A binder for this site on the ParB/Srx family N-terminal domain-containing protein from Enterobacterales had to satisfy several kinds of chemistry at once. Acidic and basic side chains lay beside nonpolar patches and exposed backbone, so covering the surface also meant finding partners for polar groups that would lose their water. All structures and effects described here were computed, and none was measured experimentally.

Target sequence: MYSPYSEIYLQERQQKDKYEGIGMEYEGMPEDKWPKLYIKWDLRPENFHYSLDGENADSVLKLYKNGFSIGKASIGDIYENLFKNSIVGNSNDFWNVCDKRKACGVLGRWKEKELITPPIIRPYNNELIIAGGNHRFNVARLAGTKEITFITPTEDVDKISSIIPNVSWLPD

Starting sequence of the 73-residue minibinder: MSSVDRVFKDSDDEALKEFAHEVVSQLEEKGYKVRIYIKDDKIYIKVNDETYEGNDYSEAQTLLEFIRQKKLH

Modelled complex:
């Protein structure tokens, strides 16, 4: 290997292929046939760029200059306020619209107790848009998660609090 | 001058301009027909037959993030 970036890329691809492979056993299945999922969120800010799939850390830092805040809210409160183009229905609807490999990767990671960075949720016209991490949001929702952790650019905190007043924000 | 350059010409947010160019380029590489334009002081993003309306650069950025996630990722 001539570059440490080449080695890191191969390791990330191997991990991605591993968990997609594990999750493939459940591809297309309704949630009552999914394995037990250990839904836990990676709250390390240096990893939040992974919720904007296809972007590297430097690009995310330039785009989100004030960083992210971490929120917790009921999935029901978020779902009831989703912008209509962000709404995904039942598990059949989910499998028809998702990237199946990415959905399988989420299933595989949480079956194996791996952490996943939270979805990015942003306000738009007094509604909520899932700006990144749509697959992890919907897998958690369909699996019956009651409360979800999400991230949002810090400048959006007040607007999200007005849309879903019961949201709580992690300090500092 | 591209339509992205025309729509965002009055913004001093270079990261937003770069992001908009990247999203449009990636959508076009994947076969989408993309138009960004201003009408009645609003920013419109058209991807094939779907049109999204933003009131300012901040909403346009949020829509680009959503479209990117929905269509590319």
């Amino acid at each position: 290997m001539y570059s440490p970036y080449s080695e890191i890329y191969l390791q990330e691809r191997q991990q991605k292929d591993k968990y997609e492979g594990i999750g493939m056993e459940y591809e297309g299945m309704p949630e009552d046939k999914w394995p037990k999922l250990y839904i836990k969120w990676d709250l390390r800010p240096e990893n939040f760029h992974y919720s904007l799939d296809g972007e590297n850390a430097d690009s995310v830092l330039k785009l989100y200059k004030n960083g992210f805040s971490i929120g917790k809210a009921s999935i029901g409160d978020i779902y009831e306020n989703l912008f209509k183009n962000s709404i995904v229905g039942n598990s059949n609807d989910f499998w028809n619209v998702c990237d199946k490999r990415k959905a399988c990767g989420v299933l595989g990671r949480w079956k194996e107790k791996e952490l996943i960075t939270p979805p990015i949720i942003r306000p738009y016209n007094n509604e909520l848009i899932i700006a990144g991490g749509n697959h992890r949001f919907n897998v958690a929702r369909l699996a019956g998660t009651k409360e979800i952790t999400f991230i949002t650019p810090t400048e959006d905190v007040d607007k999200i609090s007005s849309i879903i007043p019961n949201v709580s924000w992690l300090p500092d | 001058m591209s339509s992205v350059d025309r729509v965002f010409k009055d913004s001093d947010d270079e990261a937003l301009k770069e992001f908009a160019h990247e999203v449009v380029s990636q959508l076009e590489e994947k076969g989408y027909k993309v138009r960004i334009y201003i009408k009645d002081d609003k920013i419109y993003i058209k991807v094939n037959d779907e049109t999204y309306e933003g009131n300012d650069y901040s909403e346009a950025q949020t829509l680009l993030e959503f479209i990117r996630q929905k269509k590319l990722h």

The binder's third helix supplied most of the interface, helped by its second helix and third strand. Each step made one or more replacements in the running best, initially the starting design.

## Step 1: Phe19→Tyr and Gln69→Asp

Phe19, in the binder's second helix, rested on target Leu63. Gln69, in the third, lay against target Gly132 and hydrogen-bonded to the backbone of Ile130 and Asn134. With Phe19→Tyr and Gln69→Asp, the modelled interface deteriorated.

Tyr19 additionally reached target Glu55, while Asp69 bonded to Asn134 but lost the backbone hydrogen bonds. A carboxylate cannot donate to backbone carbonyls as an amide can, which may explain the loss, although neither replacement was tested alone.

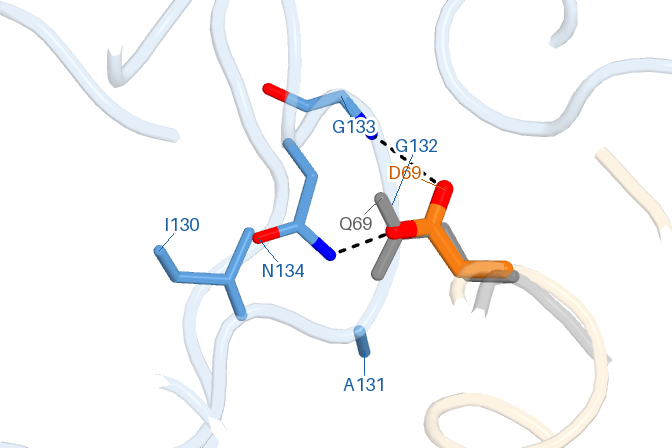
Gln69→Asp beside target Ile130, Gly132 and Asn134, with the old side chain gray, the new one orange and target residues blue. Throughout, dashed lines are the polar contacts of just the one model drawn; some don't hold up in repeat predictions, and the text doesn't count them.

## Step 2: His73→Asn

The binder's terminal His73 touched target Asp53, and its backbone hydrogen-bonded to Lys102. His73→Asn was computed to be unfavorable. The asparagine settled against target Asp99 instead, apparently a poor exchange for the earlier contacts.

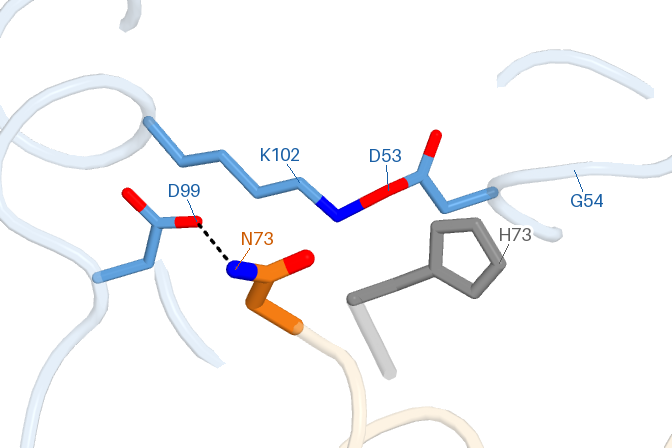
His73→Asn near target Asp53, Asp99 and Lys102.

## Step 3: Thr62→Ile, Phe66→Met and His73→Asn

On the binder's third helix, Thr62 contacted target Arg122, and Phe66 covered target Asn85 and Ile129. Thr62→Ile and Phe66→Met were combined with the terminal His73→Asn. The result was a better predicted binder and became the running best.

Ile62 now also reached target Ile129, Met66 added target Phe83, and binder Tyr52 gained a hydrogen bond to Asn85. Asn73 only grazed the target and had been unfavorable alone, so fuller nonpolar packing at 62, 66 or both was the likely benefit.

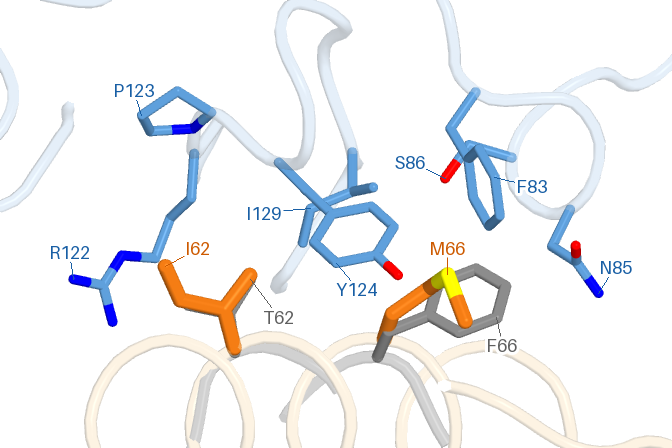
Phe66→Met and Thr62→Ile with target Phe83, Asn85, Arg122 and Ile129.

## Step 4: Glu59→Tyr

Glu59→Tyr altered a third-helix residue that only brushed target Tyr124. It was predicted to destabilize the complex severely. The new ring lay against target Tyr124 and Asn125 and bonded to the latter's backbone, but binder Tyr52 lost its hydrogen bond to target Asn85. Added bulk may have disturbed the fit, though the contacts hardly explained so large a loss.

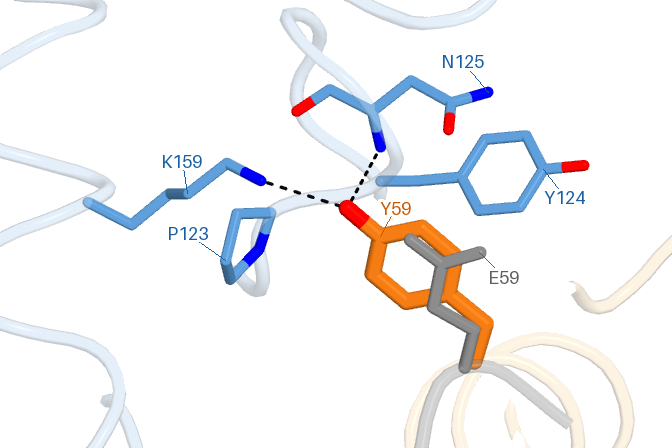
Glu59→Tyr beside target Tyr124 and Asn125.

## Step 5: Ile38→Lys and Gln69→Asn

Ile38, in the binder's first strand, had no lasting target contact, whereas Gln69 lay along target Ala131, Gly132 and Asn134. Ile38→Lys with Gln69→Asn gave a poorer predicted binder.

Lys38 also found no steady partner, and Asn69 bonded to the backbone of target Ile130 instead of Asn134. The shorter amide probably lacked reach, although an effect of Lys38 on the binder's fold could not be excluded.

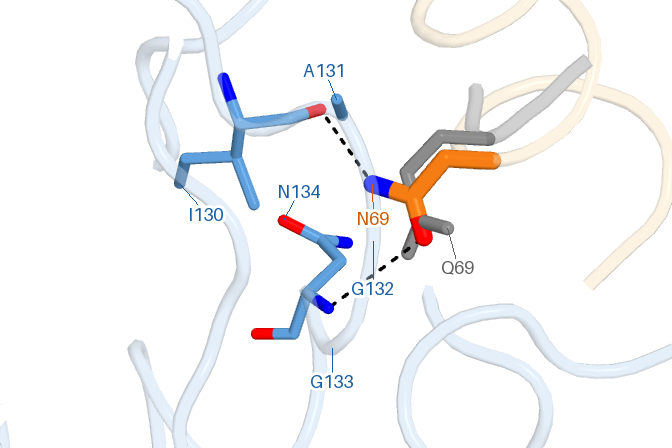
Gln69→Asn along the target segment from Ile130 to Asn134.

## Step 6: Leu16→Met and Ile62→Leu

Leu16→Met changed a second-helix residue that skimmed target Leu63, and Ile62→Leu changed one seated on target Arg122 and Ile129. The modelled interface deteriorated sharply.

Both positions kept their partners, but binder Gln61 lost its packing against target Leu63, as did binder Glu65 against target Tyr64 and Ala131. Altered side-chain shape at either site may have changed how the third helix sat.

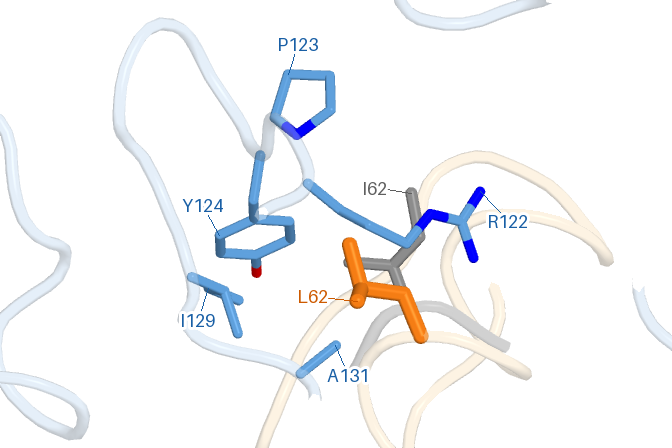
Ile62→Leu with target Arg122, Ile129 and Ala131.

## Step 7: Glu65→Arg

Glu65, midway along the binder's third helix, formed a salt bridge with target Arg122, hydrogen-bonded to Tyr64 and touched Ala131. Glu65→Arg made the design less likely to bind, by the model.

Arg65 kept a bond to Tyr64 but paired with target Glu55 instead. Binder Arg68 lost its bond to the backbone of target Asp53, and binder Gln69 lost some packing. The new salt bridge apparently could not make up for removing the acid beside Arg122.

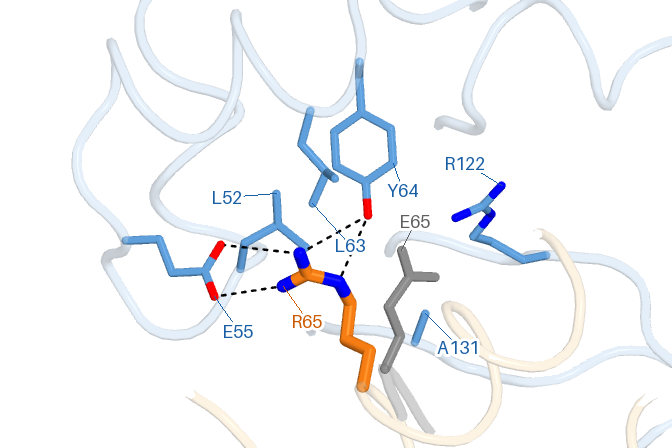
Glu65→Arg among target Glu55, Tyr64 and Arg122.

## Step 8: Leu63→Ile and Glu65→Asp

Leu63→Ile reshaped a third-helix residue resting on target Tyr124, while Glu65→Asp shortened the partner of target Arg122 and Tyr64. Together they were computed to be unfavorable.

Ile63 still met Tyr124, and Asp65 kept the salt bridge and hydrogen bond. However, packing against Tyr64 disappeared, as did the bond from binder Arg68 to target Asp53. Length may therefore have mattered at 65 as well as charge, though Ile63 could have shared the blame.

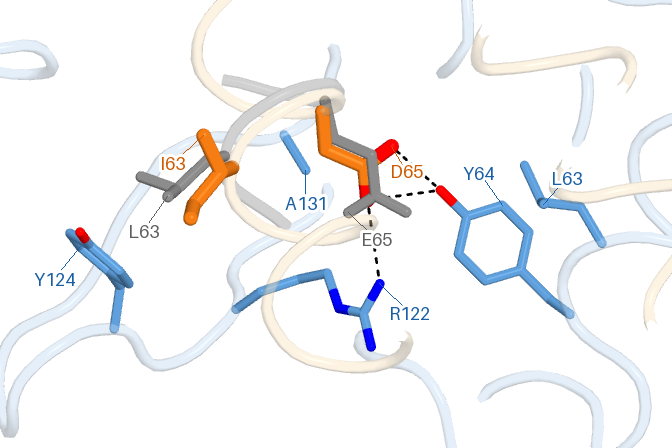
Glu65→Asp and Leu63→Ile with target Tyr64, Arg122 and Tyr124.

## Step 9: Tyr52→Phe and Lys70→Tyr

Tyr52, in the binder's third strand, and Lys70, in its third helix, both hydrogen-bonded to target Asn85, the lysine to its backbone. Tyr52→Phe with Lys70→Tyr was predicted to stabilize the complex, and both were carried forward.

Phe52 leaned on Asn85, and Tyr70 on target Ser86 and Asn134. Binder Glu50 took up hydrogen bonding to Asn85, while binder Gln69 bonded more extensively to Asn134. The pair seemed to add aromatic packing while neighbors met the target's polar needs.

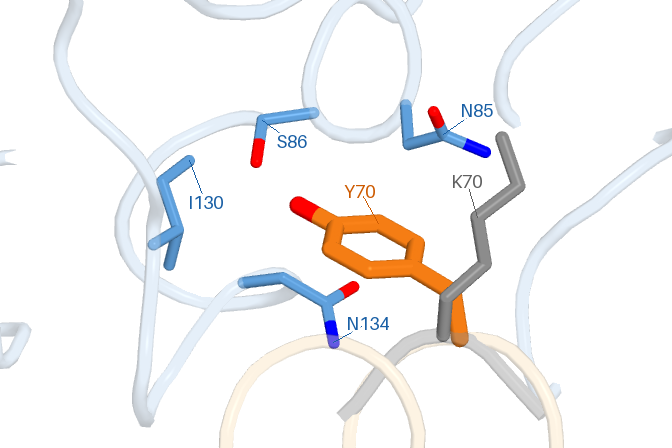
Lys70→Tyr near target Asn85, Ser86 and Asn134.

## Step 10: Met66→Phe, Gln69→Asn and Tyr70→Lys

Binder Met66 covered target Phe83, Asn85 and Ile129, Gln69 bonded to target Gly133 and Asn134, and Tyr70 touched target Ser86 and Asn134. Met66→Phe, Gln69→Asn and Tyr70→Lys produced a much poorer predicted binder.

Phe66 kept the same partners, but Asn69 and Lys70 bonded to the target backbone at Ile130 and Asn85, respectively. Neither held Asn134, a plausible source of the loss.

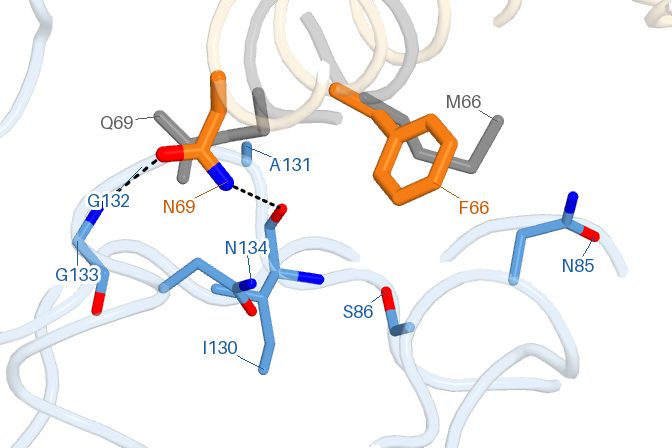
Gln69→Asn and Met66→Phe with target Asn85, Ile130 and Asn134.

## Step 11: Glu65→Arg and Gln69→Lys

Glu65→Arg and Gln69→Lys put positive charges where the binder had engaged target Arg122 and the stretch from Ala131 to Asn134. The combination was computed to be strongly unfavorable.

The binder shifted on the target, Arg65 again paired with target Glu55, and Lys69 scarcely reached Asn134. Losing both polar anchors probably left the helix poorly located.

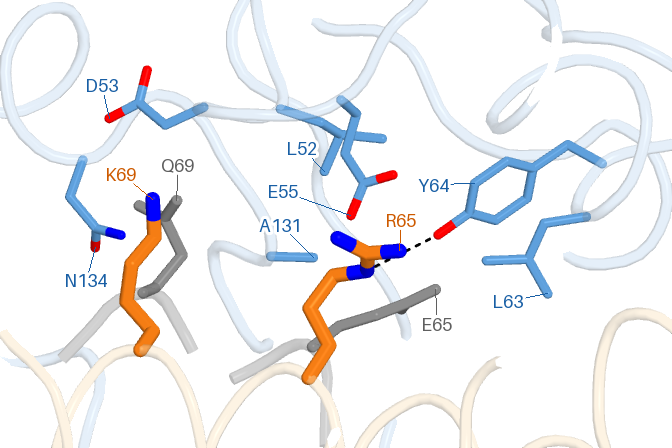
Gln69→Lys and Glu65→Arg with target Glu55, Arg122 and Asn134.

## Step 12: Glu22→Arg

Glu22, in the binder's second helix, sat near the likewise negative target Glu55. With Glu22→Arg the modelled interface improved, giving a new running best.

Arg22 formed a salt bridge with Glu55, and binder Phe19 also gained contact there, although binder Gln61 lost its packing on target Leu63. Since this replacement stood alone, it earned the credit, most likely for turning repulsion into attraction.

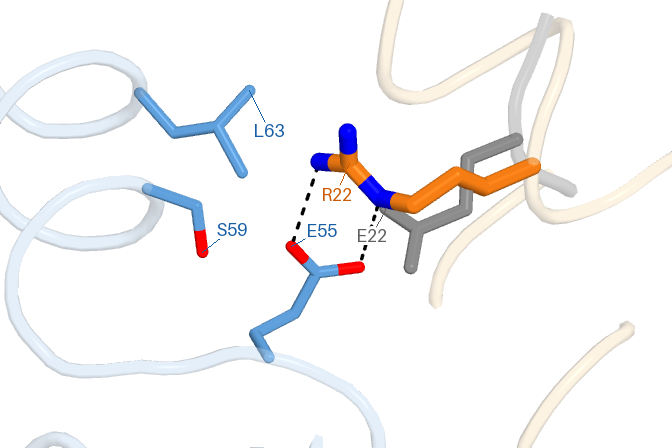
Glu22→Arg near target Glu55, Ser59 and Leu63.

## Step 13: Arg22→Gln and Met66→Ser

Arg22→Gln neutralized the partner of target Glu55, and Met66→Ser shrank the side chain spanning target Phe83, Asn85 and Ile129. By the model, this variant was less likely to bind.

Gln22 made only glancing contact with Glu55, Ser66 retained just Ile129, and binder Glu50 lost its bond to Asn85. Lost charge pairing and thinner packing could each have contributed.

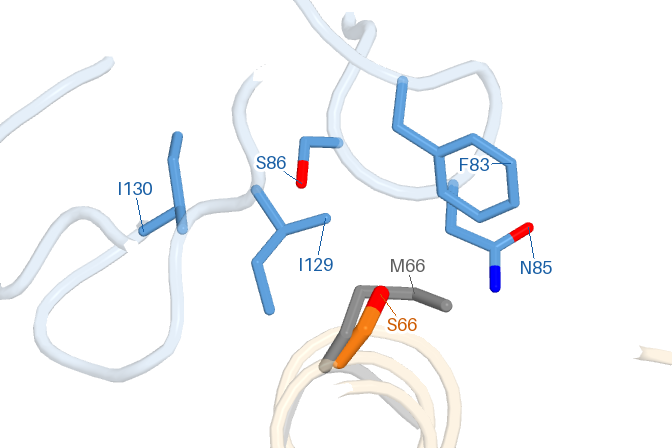
Met66→Ser with target Phe83, Asn85 and Ile129.

## Step 14: Phe19→Tyr, Glu59→Asp and Tyr70→Ile

In the running best, Phe19 met target Glu55 and Leu63, Glu59 grazed target Tyr124 and Asn125, and Tyr70 now rested on target Asn85. Phe19→Tyr, Glu59→Asp and Tyr70→Ile left the modelled interface essentially unchanged and were not adopted.

Tyr19 and Ile70 kept the same partners, and Asp59 settled against Tyr124. Unless opposing effects cancelled, these positions tolerated some variation, which pointed to Asp69 as the trouble in step 1.

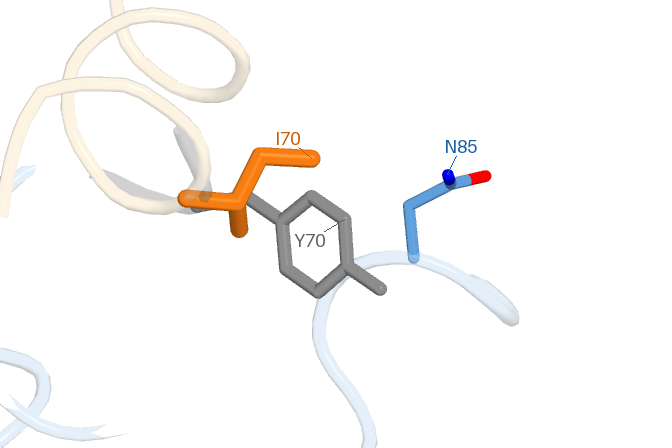
Tyr70→Ile beside target Asn85.

## Step 15: Ile62→Tyr, Arg68→Met and Tyr70→Phe

Along the binder's third helix, Ile62 contacted target Arg122 and Ile129, Arg68 formed a salt bridge with target Glu55, and Tyr70 touched target Asn85. Ile62→Tyr, Arg68→Met and Tyr70→Phe made a far poorer predicted binder.

The model could not place it reliably, so no new contacts could be read. Crowding at 62 and lost charge at 68 were possible causes, but remained conjecture.

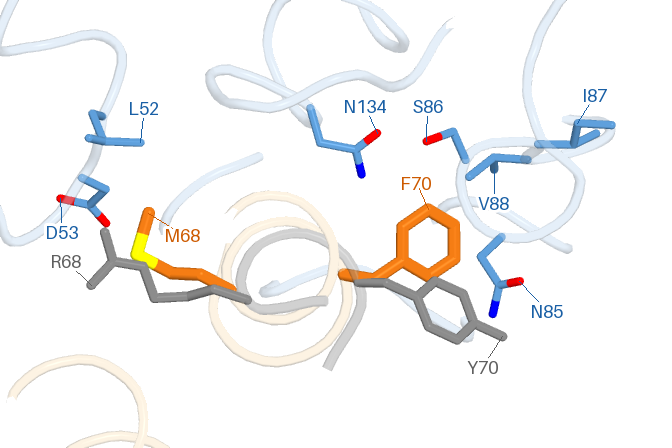
Tyr70→Phe and Arg68→Met with target Asp53, Asn85 and Asn134.

## Step 16: Ile62→Thr and Gln69→Asn

Ile62→Thr restored the original residue against target Arg122 and Ile129, while Gln69→Asn shortened the amide bonded to target Gly133 and Asn134. The pair was predicted to destabilize the complex greatly.

Thr62 kept both partners, though it offered less nonpolar surface. Asn69 again bonded to the backbone of target Ile130, and binder Asn73 lost hold of target Val97 and Cys98. The recurring switch suggested that glutamine's length mattered, although Asn69 was never tested alone.

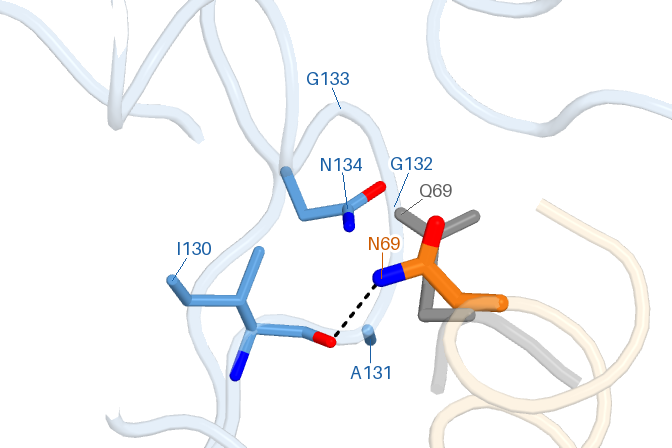
Gln69→Asn with target Ile130, Gly133 and Asn134.

## Step 17: Glu65→Gly

Glu65→Gly removed the side chain that engaged target Tyr64, Arg122 and Ala131. The modelled interface deteriorated. Only a faint contact with Ala131 survived at this position, so the missing salt bridge, hydrogen bond and packing were the likely cause, perhaps compounded by glycine's low helix propensity.

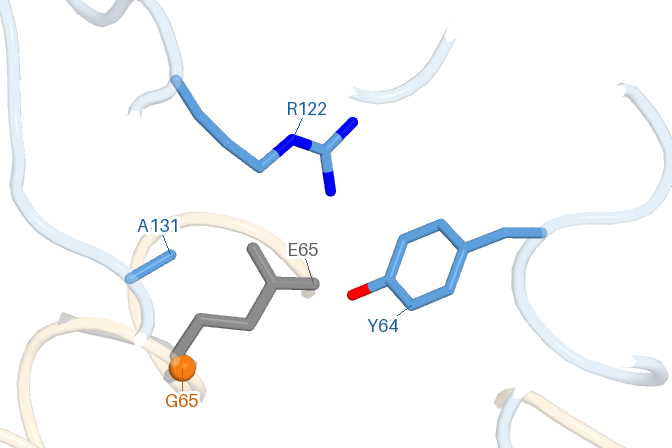
Glu65→Gly with target Tyr64, Arg122 and Ala131.

## The resulting design

The best design overall came from step 12: MSSVDRVFKDSDDEALKEFAHRVVSQLEEKGYKVRIYIKDDKIYIKVNDETFEGNDYSEAQILLEMIRQYKLN

It carried Glu22→Arg, Tyr52→Phe, Thr62→Ile, Phe66→Met, Lys70→Tyr and His73→Asn. It was a far better predicted binder than the start, with a confidently modelled interface.

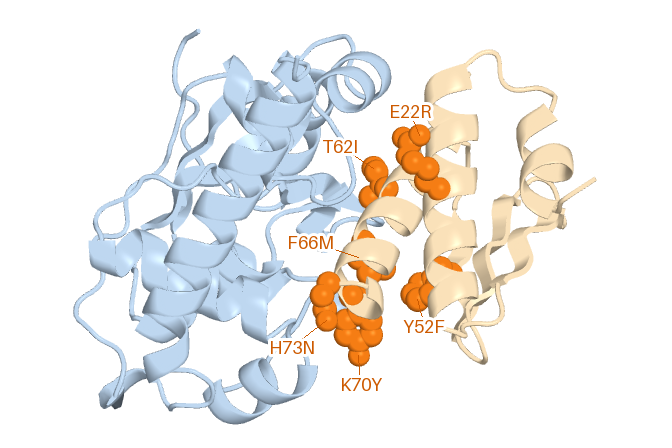
The final complex, with the target pale blue, the binder pale orange and side chains that differ from the start as orange spheres.

The predictions favored a third helix with polar anchors of sufficient reach: glutamate at 65 for target Arg122 and Tyr64, and glutamine at 69 for the target backbone around Gly133 and Asn134. Beside these, they favored isoleucine at 62 and methionine at 66 over the patch formed by target Ile129 and Phe83. Target Glu55 was best met by positive charge, from binder Arg22 and probably Arg68. Binder Phe52 and Tyr70 were favorable together near target Asn85, although isoleucine appeared acceptable at 70.

Among these preferences, only those at 22 and 65 rested on single replacements. The predictions argued against an acid at 22, tyrosine at 59 and a reversed or missing charge at 65. Less directly, they argued against shortening the side chain at 65 or 69, placing a charge at 69, or reshaping the nonpolar pair at 62 and 66, even with replacements that looked conservative.